# Interface determinants of a three-helix minibinder on a phosphohexomutase C-terminal domain-containing protein

The most distinctive residue of this site is a phenylalanine on one of the target's strands, met by several side chains from a single helix of the binder. The target is the alpha-D-phosphohexomutase C-terminal domain-containing protein from Fungi incertae sedis, and the binder is a 64-residue minibinder. The structures and binding effects described here were all computed; none was measured.

Target sequence: MSLRAVLADFYAQYGRHYFARYDYEDVSSDGAKGMMAELRANLPAAGSLVLGNADMVVQESGDFSYTDPVDGSFTSGQGLYVRLENGSRFVFRLSGTGSQGATIRLYAEQYHATQVDLDPQQALGPLLQAALAVAKLQEYTGRDAPTVIT

Starting binder sequence: SEDERFKLLRKIMKLLKKPINPEANKKAMKYLKEFKKYVDDDEEIIKELQKKLGFKIFFYKIKF

This is the structural model for those sequences.
């Protein structure tokens, strides 16, 4: 039995979570802030459908915070998240502000109970497309592709 | 009985399956360091596990 076979057996038994991060580096700081402000004001409400998609029922959305586990410090406004009833989620955060621009990071996670041998980009494609459309990222930044995919 | 590599991989994957769990993530990081000692010829599986662990740590930090 190979290590790949052990991993495949685990996924077959428990399902698979797929993950991706899209980084949009050196975007206009005003564009990035405008995108986040509009997204925050218009986050999809619990019970609604993302872009009318019946497979994307919103469970919760909001602004997230961070509590440092060492010193207990609390930071709010770290980004915006949408969690779906099917276990999928996406997160937008804004980081880095230099004279030349900001970085927008889109994090995505999706669970598949039975389709466990997909290409991660194909598995996450619909979720990533929905997230980008909800945020109107292309409108605010002019970007049609991420700088870095992880 | 199973090879130590296979036991470590199963332990890592079970820990990474748990949703929001900082103790599981910390243990998975420890087991991944040990696992790397045994798997020089499976670099892609190391990269995959590192990516999953990084995302699990991130999603824990945002606490949703």
């Amino acid at each position: 039995m190979s290590l790949r076979a052990v991993l495949a057996d685990f996924y077959a038994q428990y399902g698979r979570h797929y993950f991706a991060r899209y980084d949009y580096e050196d975007v206009s700081s005003d564009g990035a802030k405008g995108m986040m402000a509009e997204l925050r004001a218009n986050l999809p409400a619990a019970g609604s459908l993302v872009l009318g998609n019946a497979d994307m029922v919103v469970q919760e959305s909001g602004d997230f915070s961070y509590t440092d586990p060492v010193d207990g410090s609390f930071t709010s406004g770290q980004g915006l998240y949408v969690r779906l009833e099917n276990g999928s989620r996406f997160v937008f955060r804004l980081s880095g502000t230099g004279s030349q621009g900001a970085t927008i990071r889109l994090y995505a996670e999706q669970y598949h109970a039975t389709q466990v041998d997909l290409d991660p980009q194909q598995a996450l494609g619909p979720l990533l497309q929905a997230a980008l459309a909800v945020a109107k990222l292309q409108e605010y930044t002019g970007r049609d592709a991420p700088t870095v995919i992880t | 009985s199973e090879d130590e590599r296979f036991k470590l991989l199963r332990k890592i994957m079970k820990l990474l399956k748990k949703p929001i769990n900082p103790e599981a993530n910390k243990k998975a990081m420890k087991y991944l360091k040990e696992f790397k000692k045994y798997v020089d010829d499976d670099e892609e599986i190391i990269k995959e596990l590192q990516k999953k662990l990084g995302f699990k740590i991130f999603f824990y930090k945002i606490k949703f």

That phenylalanine is target Phe19. In the starting model, binder helix 3 covered it with Phe55, Lys56 and Phe59, among others, and Phe58 reached the neighboring strands. Binder helix 1 lay against the target's N-terminal segment and first helix, with Leu9 on Leu3 and Val6 and Met13 on Leu7, Phe10 and Tyr11. Between these greasy areas, binder Glu48 paired with target Arg4 and Arg16. Each variant below was compared with the parent, meaning the best design up to that point; the starting design was the first parent.

## Helix 1 and the target's N-terminal segment

The first variant carried Leu16Phe, on helix 1. Binding to the target under Leu16Phe was predicted to be severely impaired. Leu16 had no steady contact with the target in the parent, and the variant gave no dependable pose, so the contacts do not explain the loss. The added bulk of an aromatic ring may have been hard to accommodate. The parent was retained.

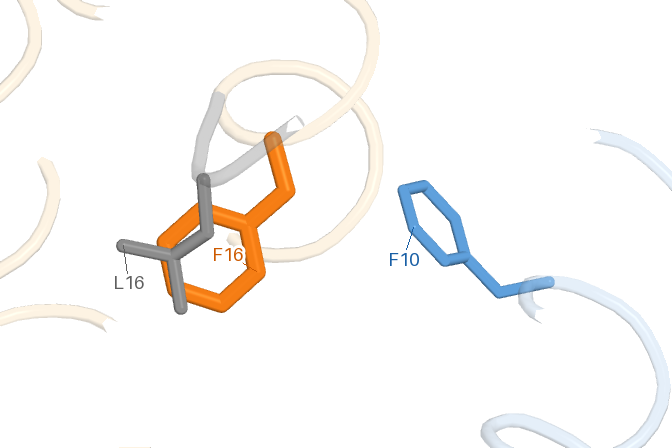
Close-up of Leu16Phe near target Phe10, with the old side chain in gray, the new one in orange and the target in blue. Throughout, dashed lines are the polar contacts of just the one model drawn; the description keeps to bonds found in a majority of the models.

The next variant combined Arg5Met on helix 1 with Glu48Gln on helix 3. After Arg5Met + Glu48Gln, the binder was predicted to show a plain loss in affinity relative to the parent. Arg5 had rested on target Leu3, while Glu48 had made salt bridges to Arg4 and Arg16 and a hydrogen bond to Tyr11. Glutamine is neutral and cannot form those salt bridges, which probably contributed, although the two replacements were not separated and the variant's own contacts could not be read reliably. The parent stayed in place.

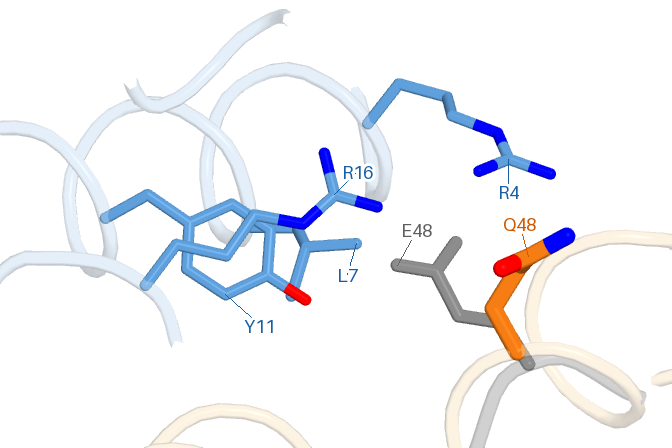
Close-up of Glu48Gln, with the variant laid onto the earlier design's pose, beside target Arg4, Leu7, Tyr11 and Arg16.

Arg5Ile was then paired with Phe59Ser, near the end of helix 3. Introducing Arg5Ile + Phe59Ser was expected to give much looser binding. Phe59 had packed against target Phe19, Arg89 and Glu109; Arg5 had again touched only Leu3. Serine is small and polar, so it could not replace the phenylalanine's hydrophobic surface, a likely but unisolated cause. No reliable arrangement emerged for the variant, and the parent was unchanged.

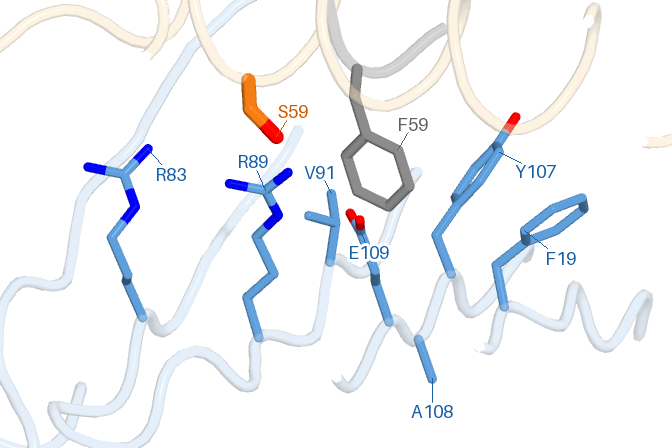
Close-up of Phe59Ser among target Phe19, Arg83, Arg89, Val91, Tyr107, Ala108 and Glu109.

Leu9Ile, on helix 1, was a single replacement. Binding to the target under Leu9Ile was predicted to be severely impaired. In the parent, Leu9 had packed on target Leu3 and Val6. Isoleucine is equally hydrophobic but branches differently, which suggests that side-chain shape mattered here as well as greasiness. With the modelled placement uncertain, the replaced contacts could not be checked. The parent was kept.

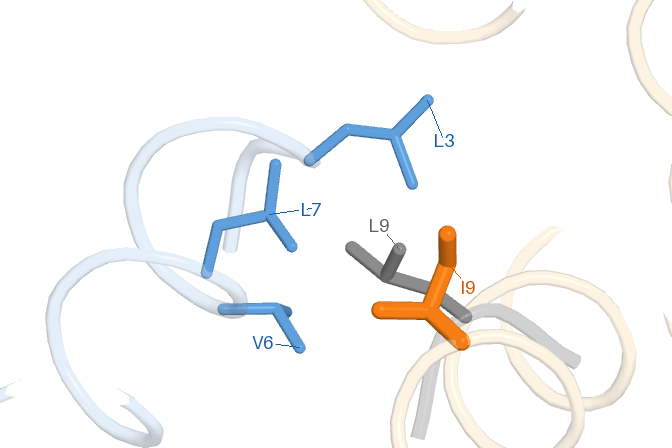
Close-up of Leu9Ile beside target Leu3, Val6 and Leu7.

## The Phe19 strand and the Leu3–Val6 surface

Phe55Leu changed the middle of helix 3. After Phe55Leu, the binder was predicted to show a large loss in affinity relative to the parent. Phe55 had covered target Phe19, Ala20, Arg21 and Tyr107. Leucine is hydrophobic but smaller and not aromatic, so it probably filled this area less well. The model did not settle on a clear pose for the variant, and the parent remained.

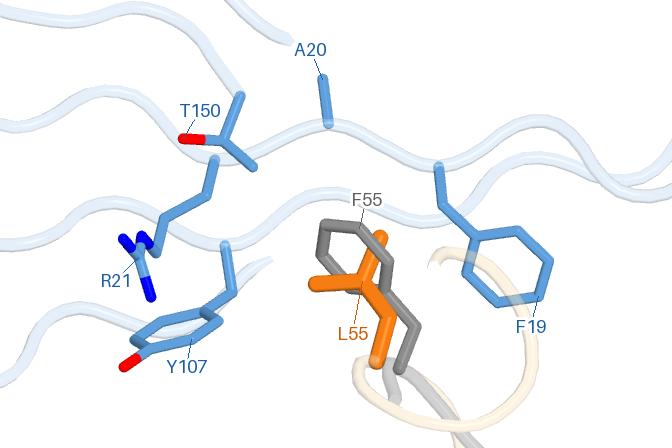
Close-up of Phe55Leu beside target Phe19, Ala20, Arg21, Tyr107 and Thr150.

Leu9Asn returned to the helix 1 position facing Leu3 and Val6. Introducing Leu9Asn was expected to give much looser binding. Asparagine put a polar amide where leucine had met two hydrophobic target residues, a plausible mismatch. The variant's contacts were not resolved with confidence. It was not carried forward.

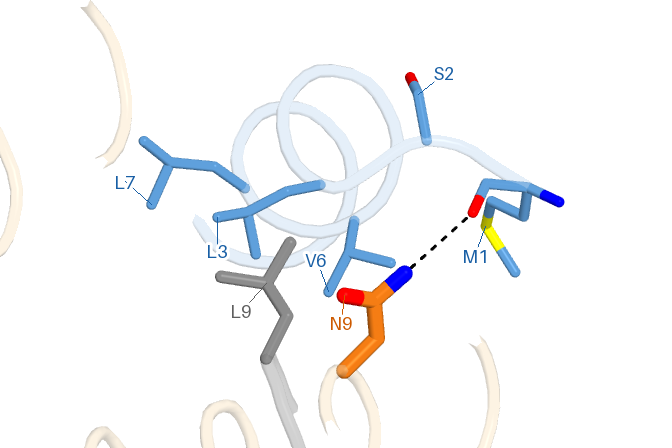
Close-up of Leu9Asn beside target Met1, Ser2, Leu3, Val6 and Leu7.

Leu9Gln was tried together with Lys63Arg, in the C-terminal loop. Binding to the target under Leu9Gln + Lys63Arg was predicted to be severely impaired. Lys63 had only grazed target Thr67 and kept its positive charge as arginine, whereas Leu9 lost its hydrophobic side chain to a polar one. The latter is the likelier source of trouble, though the pair was not separated and its pose was doubtful. The parent stood.

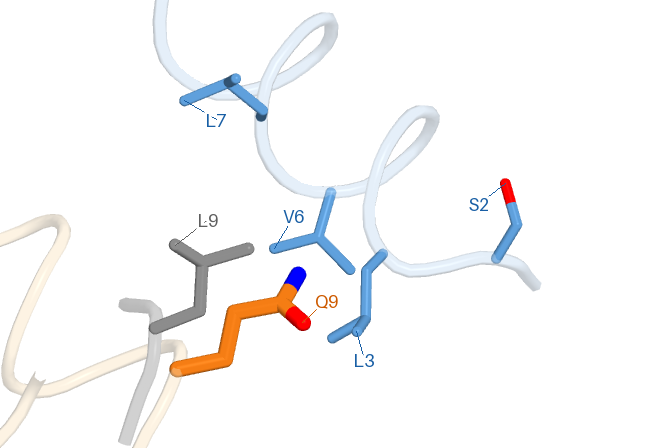
Close-up of Leu9Gln, with the variant laid onto the earlier design's pose, beside target Ser2, Leu3, Val6 and Leu7.

Two helix 3 replacements followed together, Ile45Asp + Phe55Asn. After them, the binder was predicted to show a large loss in affinity relative to the parent. Ile45 had packed on target Leu3, Arg4 and Leu7, and Phe55 on Phe19, Ala20, Arg21 and Tyr107. Both replacements exchanged hydrophobic side chains for polar ones, probably weakening both contact areas, but their shares cannot be divided. No trustworthy pose was obtained, and the parent did not change.

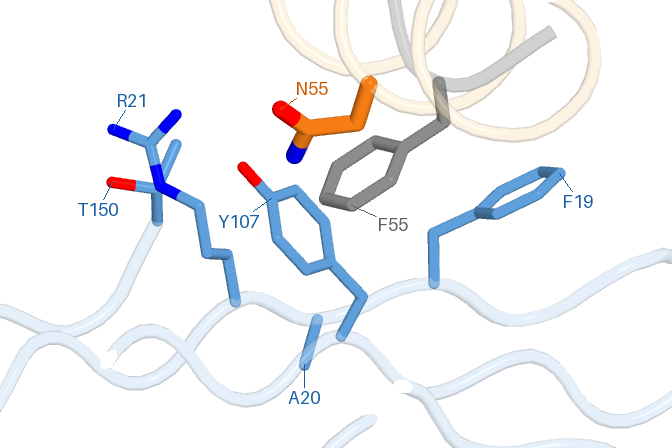
Close-up of Phe55Asn beside target Phe19, Ala20, Arg21, Tyr107 and Thr150.

## The Phe10–Tyr11 patch and its surroundings

Met13Leu + Lys14Asp altered adjacent positions on helix 1. Introducing both was expected to give tighter binding, by a plain margin. Met13 had packed on target Leu7, Phe10 and Tyr11; Leu13 kept only Phe10. Lys14 had also packed on Phe10, while Asp14 made no steady contact. Elsewhere, Lys17 gained a hydrogen bond to Tyr14 and Lys51 packed on Phe19, but Glu48 lost its salt bridge with Arg4, and Phe64 lost its packing on Arg83 and its backbone hydrogen bond to Arg89. This mixed exchange does not explain the gain, nor does it show which replacement was responsible. Both were carried forward in the new parent.

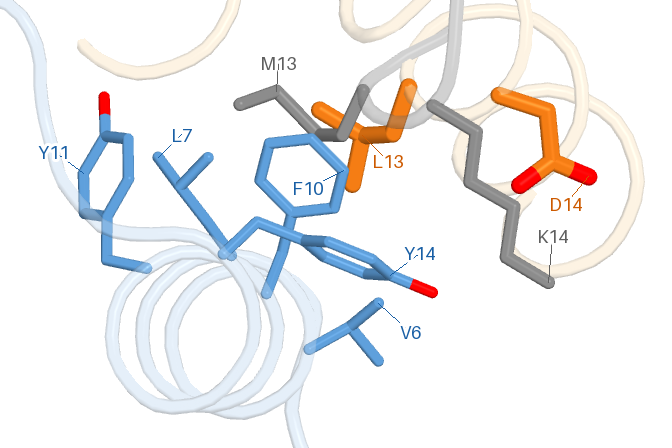
Close-up of Met13Leu and Lys14Asp beside target Val6, Leu7, Phe10, Tyr11 and Tyr14.

On this parent, Arg10Gln on helix 1 was joined with Phe59Glu on helix 3. Binding to the target under Arg10Gln + Phe59Glu was predicted to be severely impaired. Arg10 had packed on target Val6, and Phe59 on Phe19, Arg89, Val91 and Glu109. Glutamate brought a negative charge into a largely hydrophobic contact that also included the target's own Glu109, a probable penalty, though Arg10Gln may have added to it. The resulting pose was unreliable. The parent was retained.

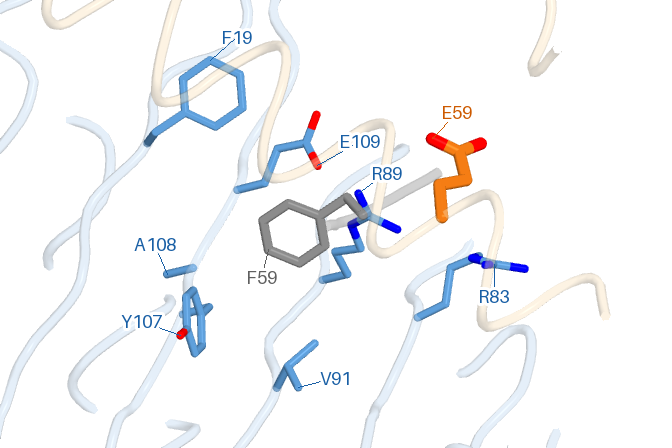
Close-up of Phe59Glu among target Phe19, Arg83, Arg89, Val91, Tyr107, Ala108 and Glu109.

Leu9Tyr on helix 1 came with Glu44Gln on helix 3. After Leu9Tyr + Glu44Gln, the binder was predicted to show a large loss in affinity relative to the parent. Leu9 still packed on target Leu3 and Val6 in the parent, whereas Glu44 made only marginal contact with Arg4. Tyrosine's larger, partly polar side chain may have suited the leucine's place poorly, but the effects were not isolated. The contacts could not be assigned confidently, and the parent remained.

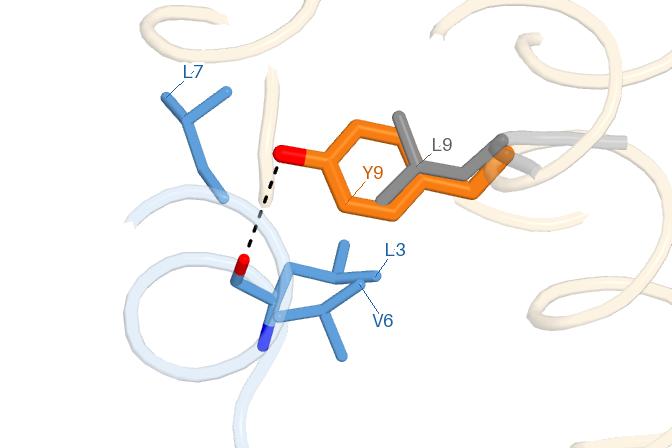
Close-up of Leu9Tyr beside target Leu3, Val6 and Leu7.

## Helix 3 between Leu3 and Phe19

Ile45Tyr + Phe55Leu changed two contact residues of helix 3. Introducing the pair was expected to give much looser binding. Ile45 had packed on target Leu3 and Leu7, and Phe55 on Phe19, Ala20, Arg21 and Tyr107. The smaller, non-aromatic leucine at position 55 again offered less surface to the strand, a reasonable partial explanation; the effect of tyrosine at 45 remained unknown. The modelled pose was not secure, and the parent was kept.

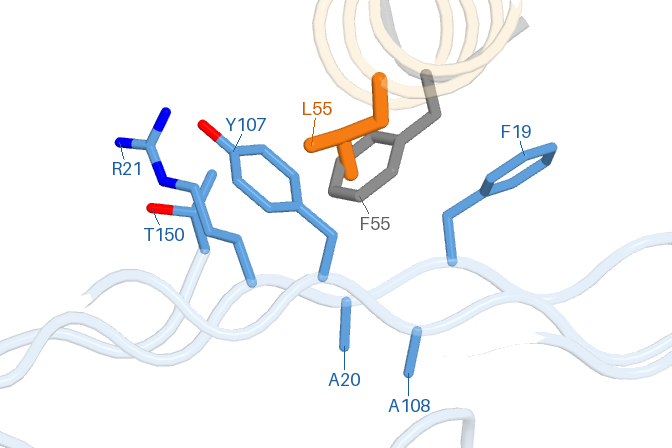
Close-up of Phe55Leu beside target Phe19, Ala20, Arg21, Tyr107, Ala108 and Thr150.

Leu9Thr was tested alone. Binding to the target under Leu9Thr was predicted to be severely impaired. Threonine is smaller and more polar than leucine, and so probably served target Leu3 and Val6 less well. Its actual contacts were left unclear by the model. The replacement was not carried forward.

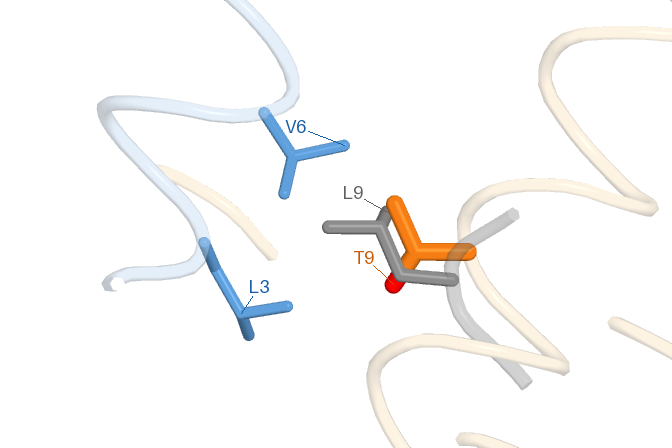
Close-up of Leu9Thr beside target Leu3 and Val6.

Lys52Thr, on helix 3, was also tested alone. After Lys52Thr, the binder was predicted to show a plain gain in affinity over the parent. Lys52 had packed on target Tyr11, and Thr52 made only slight contact with Phe19. Removing a positive charge from the neighborhood of target Arg16 may have relieved repulsion. Glu48 regained its salt bridge with Arg4 and Leu16 packed on Phe10, while Lys17 lost both its packing on Phe10 and its hydrogen bond to Tyr14. Lys52Thr joined Met13Leu and Lys14Asp in the new parent.

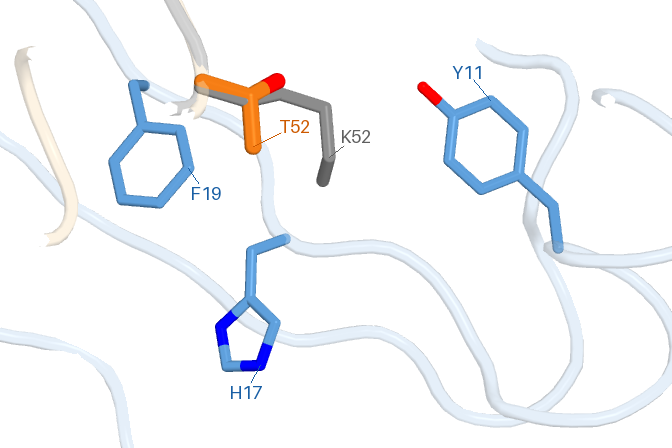
Close-up of Lys52Thr beside target Tyr11, His17 and Phe19.

## Leu3, Phe10 and the connecting loop

Leu9Thr and Leu16Phe were then combined on helix 1. Introducing Leu9Thr + Leu16Phe was expected to give much looser binding. Here the pose was readable: Thr9 kept target Leu3 but lost Val6, while Phe16 kept Phe10. Lys17 gained packing on Phe10 and Ile45 on Arg4, but Leu13 lost Leu7, Phe35 lost Leu3, and Glu48 lost its salt bridge with Arg4. The smaller, more polar threonine plausibly contributed to the loss, without accounting for all of it. The parent was unchanged.

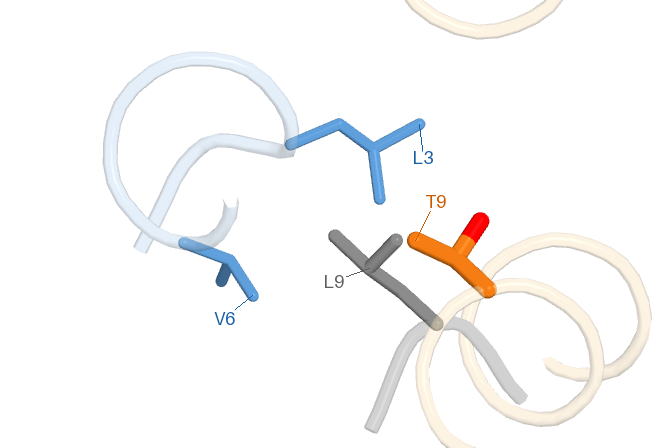
Close-up of Leu9Thr beside target Leu3 and Val6.

Leu9Phe was paired with Phe59Tyr. Binding to the target under Leu9Phe + Phe59Tyr was predicted to be severely impaired. Phe9 held on to target Leu3 and Val6 and added Leu7, whereas Tyr59 kept Phe19, Arg89 and Glu109 but gave up Tyr107 and Ala108. Lys17 regained Phe10 and Tyr14, and Ile45 reached Arg4, while Leu13 lost Leu7 and Leu16 lost Phe10. These exchanges do not clearly explain so large a loss, and the pair was not separated. The parent stayed.

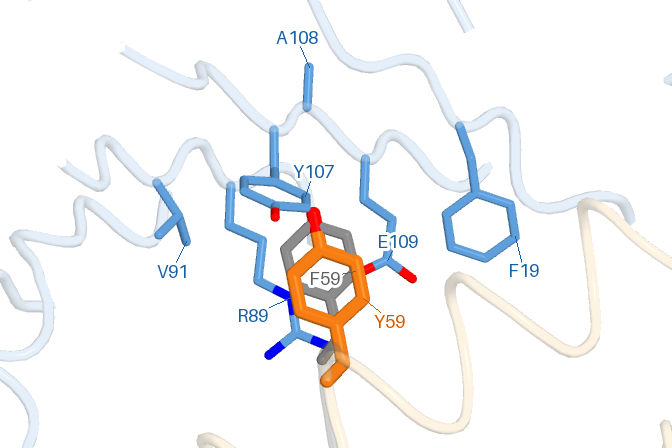
Close-up of Phe59Tyr among target Phe19, Arg89, Val91, Tyr107, Ala108 and Glu109.

Asp42Glu + Glu43Gln changed the loop before helix 3. After these replacements, the binder was predicted to show a plain loss in affinity relative to the parent. Neither original residue had steadily touched the target; Glu42 made slight contact with Leu3, and Gln43 made none that lasted. Lys17 gained Phe10 and Ile45 gained Arg4, but Leu16 lost Phe10. The contacts leave the loss unexplained, and the parent was retained.

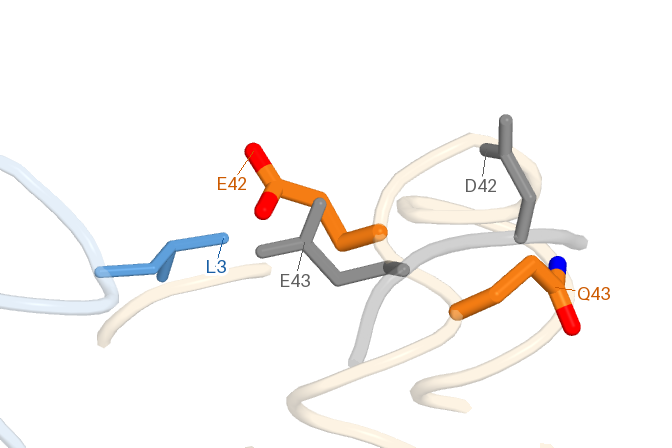
Close-up of Asp42Glu and Glu43Gln near target Leu3, with the old binder laid onto the new pose.

## The final complex

The best design overall was therefore the parent carrying Met13Leu, Lys14Asp and Lys52Thr, predicted to bind far better than the starting design. Its modelled interface was confident, with Glu48 joined to target Arg4, Arg16 and Tyr11, and Phe55 and Phe59 both on Phe19.

Final binder sequence: SEDERFKLLRKILDLLKKPINPEANKKAMKYLKEFKKYVDDDEEIIKELQKTLGFKIFFYKIKF

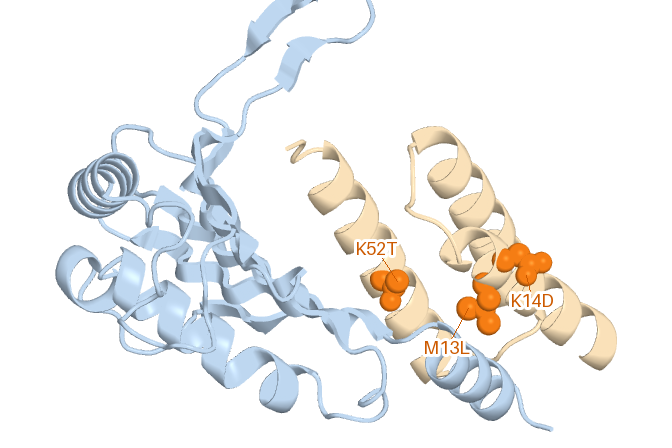
The whole final complex, with the target in pale blue, the binder in pale orange and the side chains that differ from the start shown as orange spheres.

## What this target wants from a binder

The predictions favored leucine at binder position 9, against target Leu3 and Val6. Isoleucine, asparagine and threonine each brought a large predicted loss alone; glutamine, tyrosine and phenylalanine did so only in combinations. Hydrophobicity alone therefore appeared insufficient, and polar substitutes are best avoided.

Against Phe19 and its neighboring strands, they favored a large aromatic side chain at position 55. Leucine there was costly by itself, and asparagine was costly alongside Ile45Asp. Phenylalanine at 59 was also favored, but less certainly, because serine, glutamate and tyrosine were all tested with partners. Keeping a hydrophobic residue at 45 is prudent for Leu3 and Leu7, though neither aspartate nor tyrosine was isolated.

An acidic residue at 48 suited Arg4 and Arg16, with the caveat that Glu48Gln came with Arg5Met. At 52, threonine was favored over lysine, consistent with avoiding extra positive charge near Arg16. Leucine at 13 with aspartate at 14 was favored as a pair, and the credit cannot be divided. Leucine at 16 was preferable to phenylalanine, even where it made no steady contact. The loop residues Asp42 and Glu43 are best left together as they are, for reasons the contacts do not reveal.